Changing a nanobody against a Nocardia recombinase domain

The surface this nanobody covers is mostly helical, with hydrophobic side chains lying among acidic ones. It belongs to a Nocardia protein containing a resolvase/invertase-type recombinase catalytic domain. All structures and effects described here are model predictions, and none has been checked by experiment.

Target sequence: MIYGYARAAHPWDLTVEVVSLRRSGCDHVFHDAYTEDDPREDWAQLIERVQPGDTIRFVEFDRVARDTDEAVFILDGLTELGVQTEFLVHRH

Starting nanobody: QVQLQESGGGLVQPGGSLRLSCAASGLTSTIIAMGWFRQAPGKEREFVAMIGSRSGRTDYADSVKGRFTISRDNGKNTVYLQMDSLKPEDTAVYYCAALDLRLQGSYYSDGSYSWGQGTQVTVSS

Backbone model:
Amino acid sequence: MIYGYARAAHPWDLTVEVVSLRRSGCDHVFHDAYTEDDPREDWAQLIERVQPGDTIRFVEFDRVARDTDEAVFILDGLTELGVQTEFLVHRH
Amino acid sequence: QVQLQESGGGLVQPGGSLRLSCAASGLTSTIIAMGWFRQAPGKEREFVAMIGSRSGRTDYADSVKGRFTISRDNGKNTVYLQMDSLKPEDTAVYYCAALDLRLQGSYYSDGSYSWGQGTQVTVSS
Repeated sequence: MIYGYARAAHPWDLTVEVVSLRRSGCDHVFHDAYTEDDPREDWAQLIERVQPGDTIRFVEFDRVARDTDEAVFILDGLTELGVQTEFLVHRH
Repeated sequence: QVQLQESGGGLVQPGGSLRLSCAASGLTSTIIAMGWFRQAPGKEREFVAMIGSRSGRTDYADSVKGRFTISRDNGKNTVYLQMDSLKPEDTAVYYCAALDLRLQGSYYSDGSYSWGQGTQVTVSS
């Protein structure tokens, strides 16, 4: 399975990212909004669904993780689950 | 809901050995690692050892390297901490912890972990 995940503070940016992920060929797209309460309900559902050999595709990872500690945690965690990661936008 | 139960704590003389066990129930595929932390009276909880759920990679605090060994059973439902060459400084409550990728924390956030109730280890000369 190829899953998409998007997280953005502005609803327009979130919509653009979801559309980009769907157009890239994701089988299913999950998304959360940045808020102060940020429950990340879709992230939790995605992590419960993934299996070893699946892929999670992001548009731009810097918008998914709040800081370097969270980025390391998420990427290391996905590797530990045997889940591959892809990015539509390369970091500079 | 992950539930963790520690056992194997007790009183031991310096240089002695103990083996802690942590039995887990309700484990989900979202758990990426299990391990041990400890807290001595008046101190902050500190990392001891961690083992990856899929990879089996281990990591240890410097203070216990070469003396403690973390392992797990074939079913991955029980994690062990073999503690050899125990010192008075190892006296603490030892907590089993399970790291959940759903919880959006970091390795350093208590909120990223599910915690056991703790087991007392006392090393007394």

Residues are numbered sequentially along each chain, without an antibody numbering scheme. The nanobody reaches the target with its three binding loops: CDR1 lies over target Ile47, Glu48 and Leu81, CDR2 meets Glu80, and CDR3 stretches from Trp43 to Phe73 and Asp76. Each mutant is built on and compared with the reference, the best design so far, initially the starting nanobody. Mutations are always in the nanobody and come in pairs, so their separate effects can only be inferred.

The first mutant is Ile32Arg/Tyr107Phe. In CDR1, Ile32 rests against target Gly77, Glu80 and Leu81, while Tyr107 in CDR3 lies on Phe73 and hydrogen-bonds to Asp76. The mutant comes out far behind in the prediction, and cannot be placed reliably on the target. Arginine may fit poorly in a partly hydrophobic site, and phenylalanine lacks the hydroxyl that can bond to Asp76.

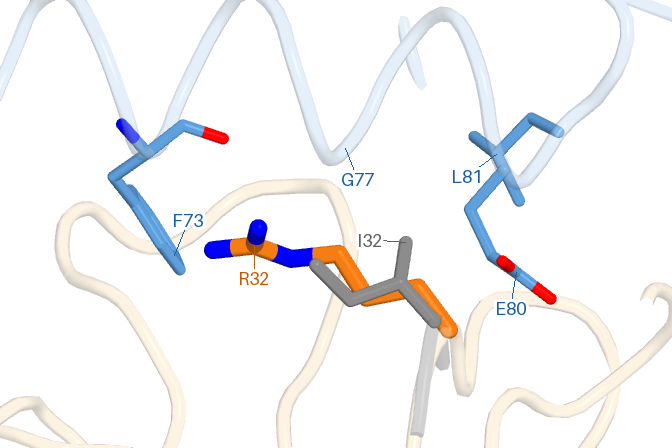
Ile32Arg overlaid on the reference pose, with the old side chain gray, the new one orange, and target Phe73, Gly77, Glu80 and Leu81 blue. Dashes in these pictures mark polar contacts in a single prediction; some don't hold up in repeat predictions, and the text doesn't count them.

Ser53Val/Tyr108Phe changes a CDR2 serine whose backbone bonds to target Glu80 and a CDR3 tyrosine that touches Asp69. This is a much poorer predicted binder, again without a trustworthy placement. Both mutations remove a hydroxyl near an acidic residue, but no contacts are available to confirm that explanation.

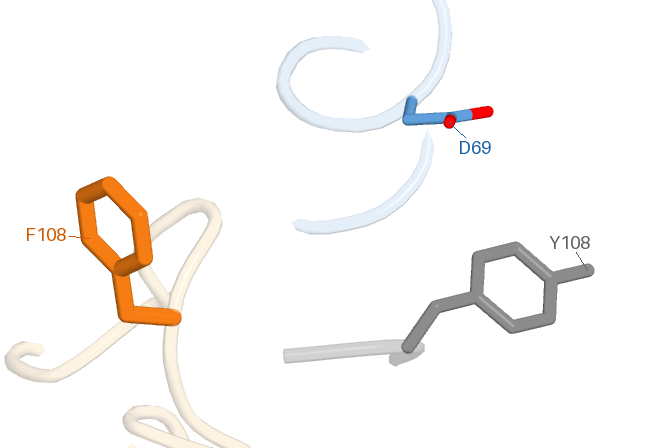
Tyr108Phe overlaid on the reference pose, beside target Asp69.

In Leu99Gln/Ser106Ile, both positions are in CDR3, where Leu99 leans on target Phe73 and Ser106 on Asp69. The pair is predicted to diminish binding. Gln99 still reaches Phe73, but Ile106 only grazes Glu70. Nanobody Leu101 loses Phe73, Tyr107 its bond to Asp76, and Tyr108 its contact with Asp69, suggesting a disturbance along the loop.

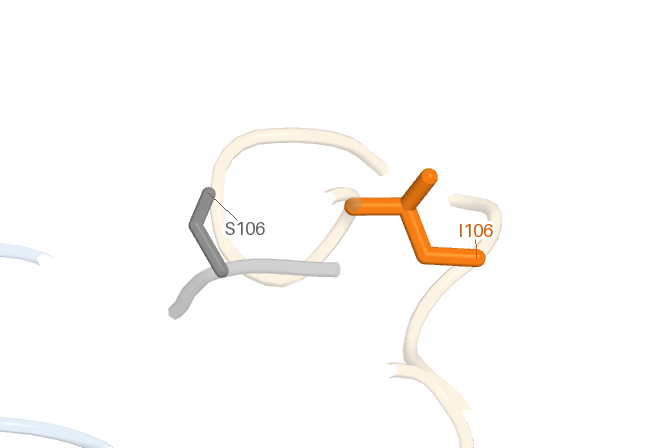
Ser106Ile, with the reference overlaid on the mutant's pose.

Ser106Asn/Tyr107Arg replaces the serine beside target Asp69 and the tyrosine that joins Phe73 and Asp76. The prediction puts it behind the reference. Asn106 meets Phe73, but Arg107 hardly reaches that ring and forms no salt bridge with Asp76, while nanobody Tyr108 leaves Asp69. An opposite charge nearby does not guarantee a pairing.

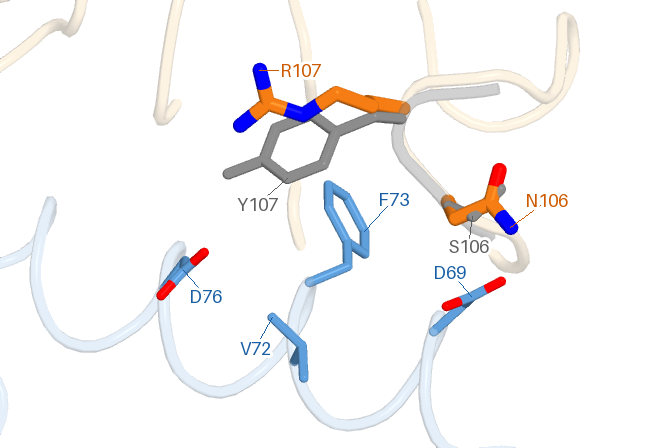
Ser106Asn/Tyr107Arg with target Asp69, Val72, Phe73 and Asp76.

Arg57Ser/Leu103Tyr alters residues in CDR2 and CDR3 that have no steady contact with the target. The result is a better predicted binder. Ser57 remains uninvolved and Tyr103 just brushes target Phe73, so the contacts do not explain the gain. Both mutations are carried forward in the new reference.

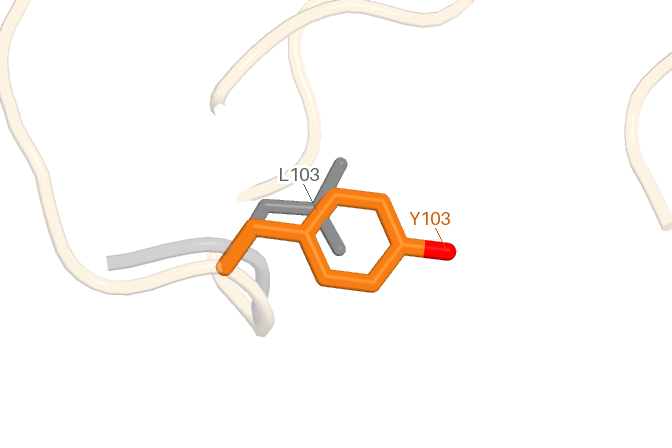
Leu103Tyr, with no target residue close enough to draw.

Next comes Arg54Gly/Gln104Val. In CDR2, Arg54 lies against target Pro52, Glu80 and Leu81 and bonds to Glu80 through its backbone; Gln104 in CDR3 now simply rests on Arg40. Predicted binding is greatly diminished, and the pose shifts. Val104 touches Ile74 and makes a backbone bond to Arg40, and nanobody Gly105 bonds to Arg7. However, Gly54 scarcely contacts Glu80 and nanobody Ser53 loses its bond there, so the new CDR3 contacts apparently cannot offset a loosened CDR2.

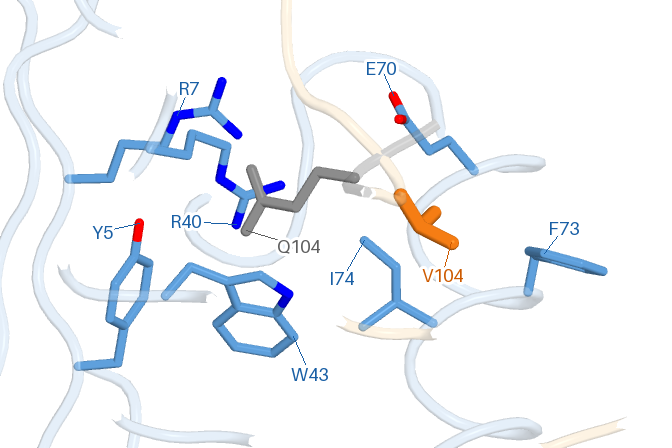
Gln104Val among target Arg7, Arg40, Trp43, Glu70, Phe73 and Ile74.

Arg54Gly/Tyr108Arg combines the same CDR2 mutation with replacement of the tyrosine on target Asp69. It too falls far behind in the prediction. Arg108 finds no steady partner, Gly54 is again almost clear of Glu80, and in the shifted pose nanobody Thr30 leaves Ile47 and Glu48. The shared glycine is a likely culprit, since it removes a long side chain and makes the backbone more flexible.

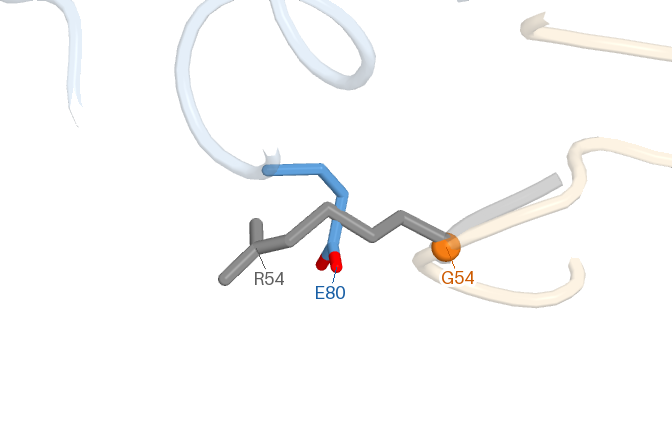
Arg54Gly near target Glu80, with the reference overlaid on the mutant's pose.

With Ser29Glu/Ser53Asn, a CDR1 serine that skims target Glu48 and Leu81 changes along with the serine whose backbone bonds to Glu80. The mutant is a far poorer predicted binder, and its position on the target is uncertain. Glu29 may be repelled by Glu48, and asparagine, like valine before it, may be too large at position 53.

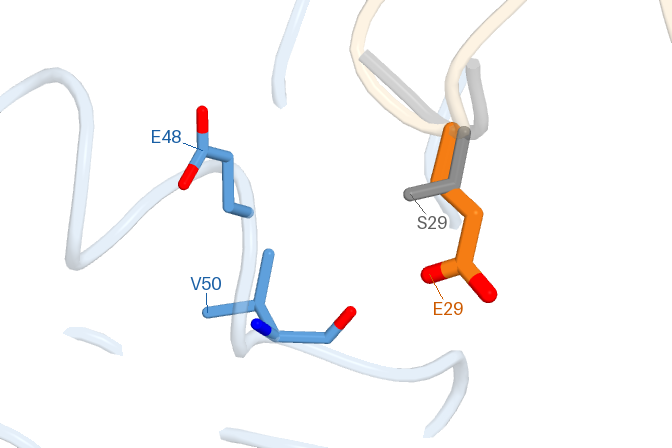
Ser29Glu overlaid on the reference pose, near target Glu48 and Val50.

Ser29Asn/Tyr107Ala revisits that lightly engaged serine and the tyrosine on target Phe73 and Asp76. It comes out behind in the prediction. Asn29 gains a hydrogen bond to the backbone of target Val50, but Ala107 keeps only a trace of contact with Phe73 and cannot bond to Asp76. The lost tyrosine probably outweighs the added bond.

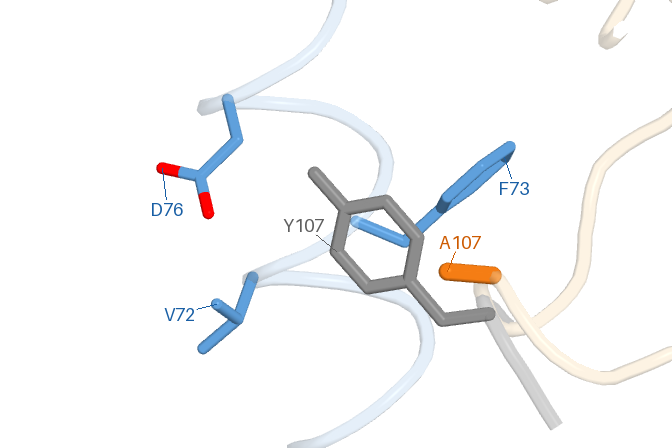
Tyr107Ala with target Val72, Phe73 and Asp76.

Thr30Ser/Ser106Gly trims a CDR1 threonine seated on target Ile47 and Glu48, and the serine next to Asp69. The mutations are predicted to diminish binding. Ser30 only brushes Ile47, and Gly106 only brushes Phe73. Threonine's methyl group probably helps fill the space against the target's isoleucine.

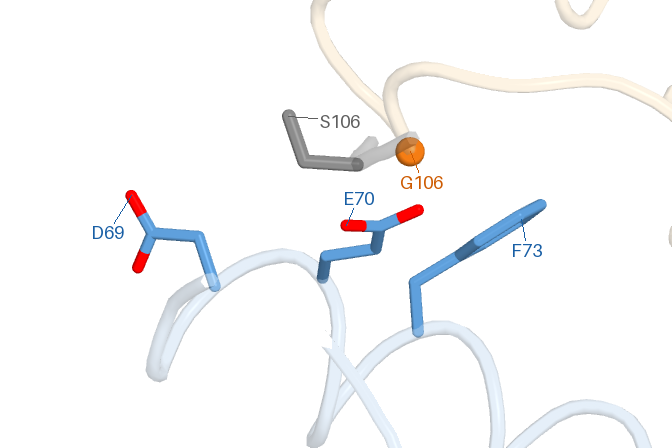
Ser106Gly near target Asp69, Glu70 and Phe73.

Leu99Ile/Ser106Asp returns to the CDR3 residues touching target Phe73 and Asp69. This is a poorer predicted binder, with a shifted pose. Ile99 keeps Phe73, whereas Asp106 makes only faint contact with Glu70, and nanobody Tyr107 loses its bond to Asp76. A carboxylate is plausibly unwelcome beside the acidic Asp69 and Glu70.

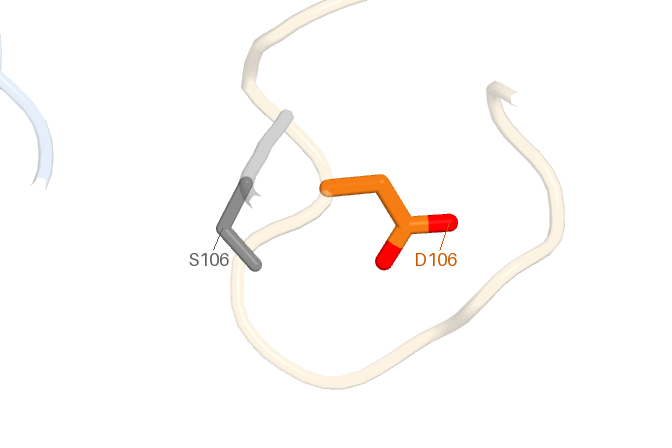
Ser106Asp, with the reference overlaid on the mutant's pose.

In Gly105His/Ser106Trp, rings replace a CDR3 glycine that skims target Asp69, Glu70 and Phe73 and the adjacent serine on Asp69. The prediction places this mutant well behind the reference. His105 merely grazes Arg40, and Trp106 settles on Phe73 while nanobody Tyr107 loses that contact. Small residues may be needed here to leave room for the tyrosine.

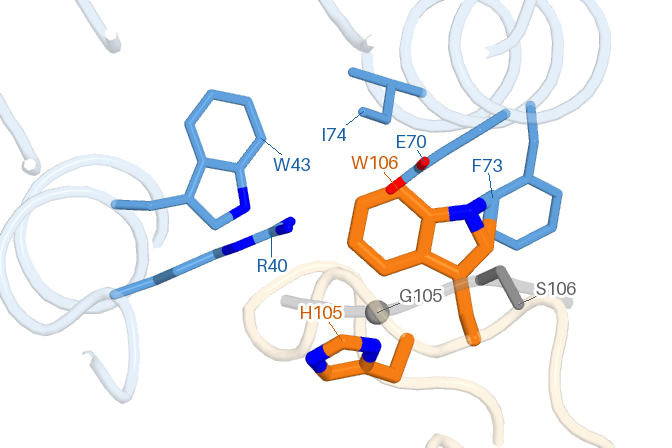
Gly105His/Ser106Trp with target Arg40, Trp43, Glu70, Phe73 and Ile74, the reference overlaid on the mutant's pose.

Thr28Ile/Gly52Arg changes a CDR1 threonine with no steady target contact and a CDR2 glycine that only just reaches Glu80. Together they are predicted to boost binding. Ile28 has no steady partner either, but Arg52 lies along target Glu80 and forms salt bridges with it and Asp76. Nanobody Ile32 gains Phe73 and Leu101 gains Leu81, while Ser53 loses its Glu80 bond and Arg54 trades Pro52 and Leu81 for Gly82. The salt bridges are the likeliest cause of the gain, although Arg52 is not tested alone. This mutant becomes the reference.

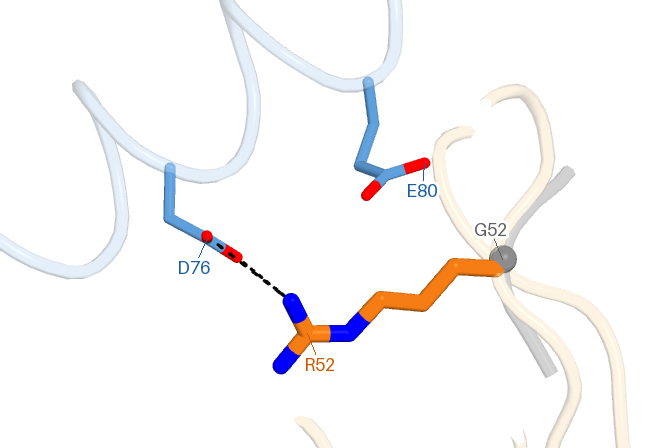
Gly52Arg with target Asp76 and Glu80.

Thr30Ile/Leu101Ile involves the threonine on target Ile47 and Glu48 and a CDR3 leucine nestled among Ile47, Gly77, Leu78 and Leu81, its backbone bonded to Trp43. It comes out behind in the prediction. Ile30 retains the threonine's contacts, and Ile101 keeps the backbone bond while exchanging Leu81 for Phe73. Such modest changes do not clearly explain the loss, though leucine's shape may fit better.

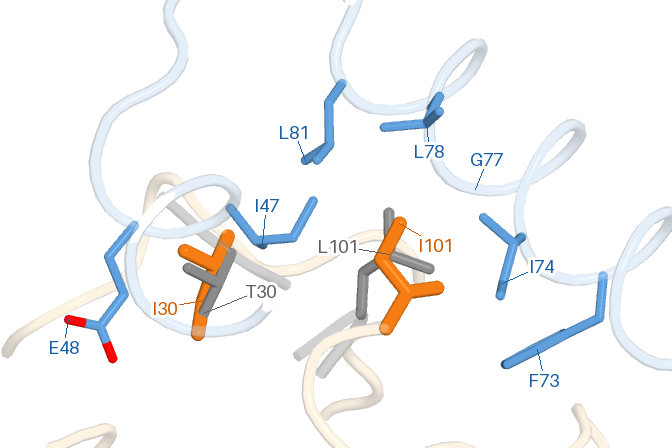
Thr30Ile/Leu101Ile with target Ile47, Glu48, Phe73, Gly77, Leu78 and Leu81.

Thr30Arg/Ser55Trp replaces the same threonine and a CDR2 serine that bonds to target Glu80 through both backbone and side chain. Predicted binding drops sharply, and no reliable arrangement of the complex emerges. Tryptophan cannot reproduce serine's short hydroxyl bond, and either large newcomer could crowd the interface.

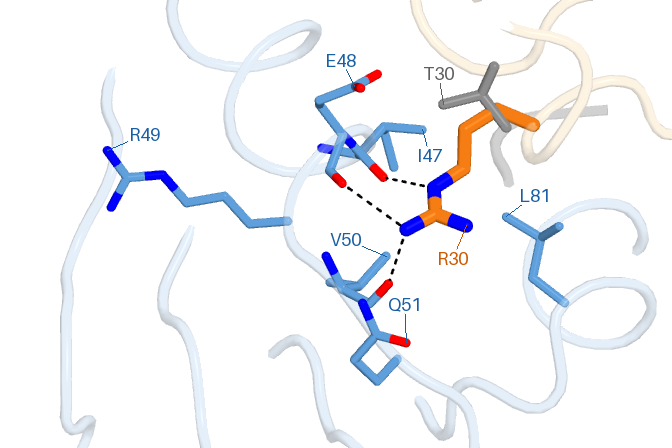
Thr30Arg overlaid on the reference pose, near target Ile47, Glu48, Val50 and Leu81.

In Thr30Ser/Gln104Met, the threonine on target Ile47 and Glu48 changes together with Gln104, which in this reference rests on Glu70. The mutant is a much poorer predicted binder. Ser30 has only glancing contact with Ile47 and Leu81, and Met104 lies on Ile74 instead of Glu70. As with valine at position 104, reaching this hydrophobic residue does not seem to make up for what is lost.

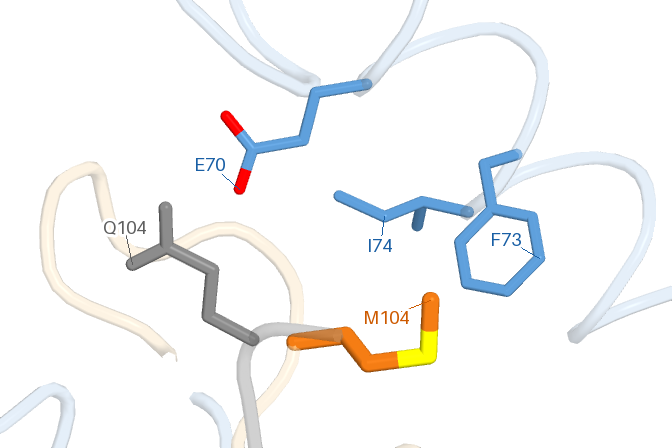
Gln104Met with target Glu70, Phe73 and Ile74.

Thr30Ile/Tyr107Arg again replaces the threonine on target Ile47 and Glu48, now with the tyrosine that contacts Phe73 and Asp76 and bonds to the latter. It trails far behind in the prediction. Ile30 keeps only Ile47, Arg107 hardly meets Phe73, and nanobody Arg52 loses its salt bridge to Asp76. The tyrosine may help organize that pairing, or a second arginine may repel the first.

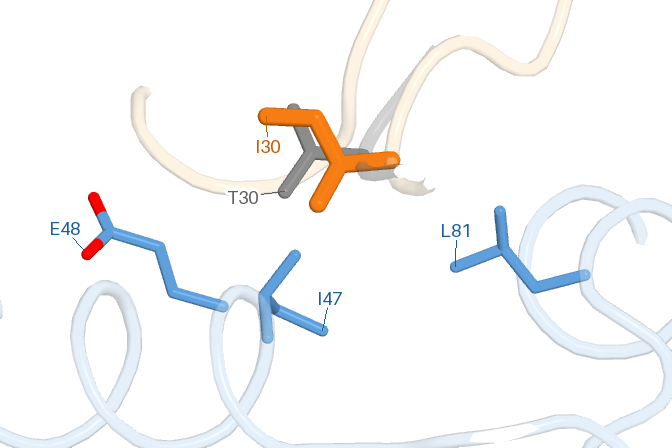
Thr30Ile with target Ile47, Glu48 and Leu81.

Ile32Leu/Tyr107Arg pairs that tyrosine replacement with a change to the isoleucine spanning target Phe73, Gly77, Glu80 and Leu81. These mutations are predicted to diminish binding greatly. Leu32 holds only Gly77 and Leu81, and Arg107 is again nearly detached. Nanobody Arg54 gains bonds to the backbone of target Glu80 and Leu81, but Arg52 once more loses Asp76, which points to Tyr107Arg as a shared cause.

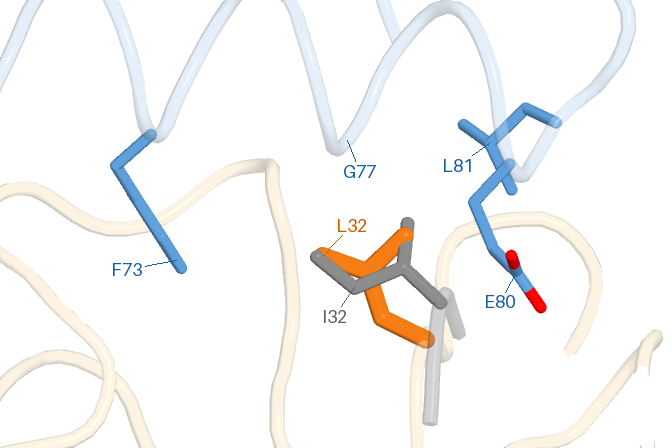
Ile32Leu with target Phe73, Gly77, Glu80 and Leu81.

Leu27Tyr/Arg54Phe changes a CDR1 leucine in faint contact with target Glu48 and the arginine that lies on Glu80 and Gly82, its backbone bonded to Glu80. The prediction leaves it far behind the reference. Tyr27 rests on Glu48 and bonds to its backbone, while Phe54 keeps the Glu80 contacts but loses Gly82. The contacts alone hardly account for so large a drop; removing a positive charge near Glu80, as glycine also does, may matter.

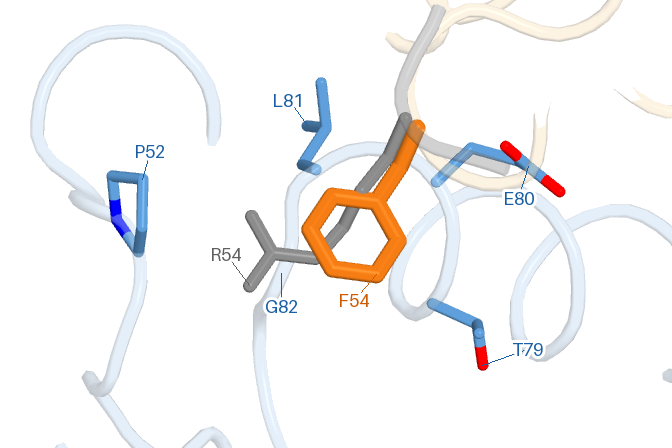
Arg54Phe with target Pro52, Thr79, Glu80, Leu81 and Gly82.

The best design overall is Thr28Ile/Gly52Arg/Arg57Ser/Leu103Tyr. It is a better predicted binder than the starting nanobody, and its interface is modelled with moderate confidence.

Final nanobody: QVQLQESGGGLVQPGGSLRLSCAASGLISTIIAMGWFRQAPGKEREFVAMIRSRSGSTDYADSVKGRFTISRDNGKNTVYLQMDSLKPEDTAVYYCAALDLRYQGSYYSDGSYSWGQGTQVTVSS

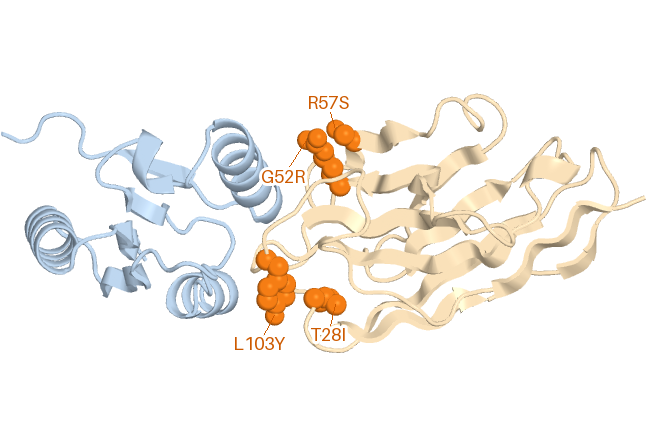
The final complex, with the target pale blue, the nanobody pale orange, and side chains that differ from the start as orange spheres.

On this target, the predictions favor a close hydrophobic fit surrounded by well-placed partners for the acidic residues. Nanobody Ile32, Leu99 and Leu101 cover the patch formed by target Ile47, Phe73, Gly77, Leu78 and Leu81, with the Leu101 backbone bonded to Trp43. Position 30 does best with a compact threonine against Ile47. Around the patch, nanobody Arg52 pairs with target Asp76 and Glu80, Arg54 and Ser55 also hold Glu80, and Arg102, which is never varied, pairs with Glu48. Position 107 appears to need tyrosine, with a ring for Phe73 and a hydroxyl for Asp76, while Gln104 offers a polar side chain to Glu70.

With the caution that every mutation is tested alongside another, the predictions argue against replacing Arg54 or Tyr107, enlarging the small residues at 53, 55, 105 and 106, and putting acidic side chains near target Glu48 or Asp69. They also discourage adding arginine simply because the surface is acidic: the favored design adds it where it reaches the carboxylates while the hydrophobic contacts are largely preserved.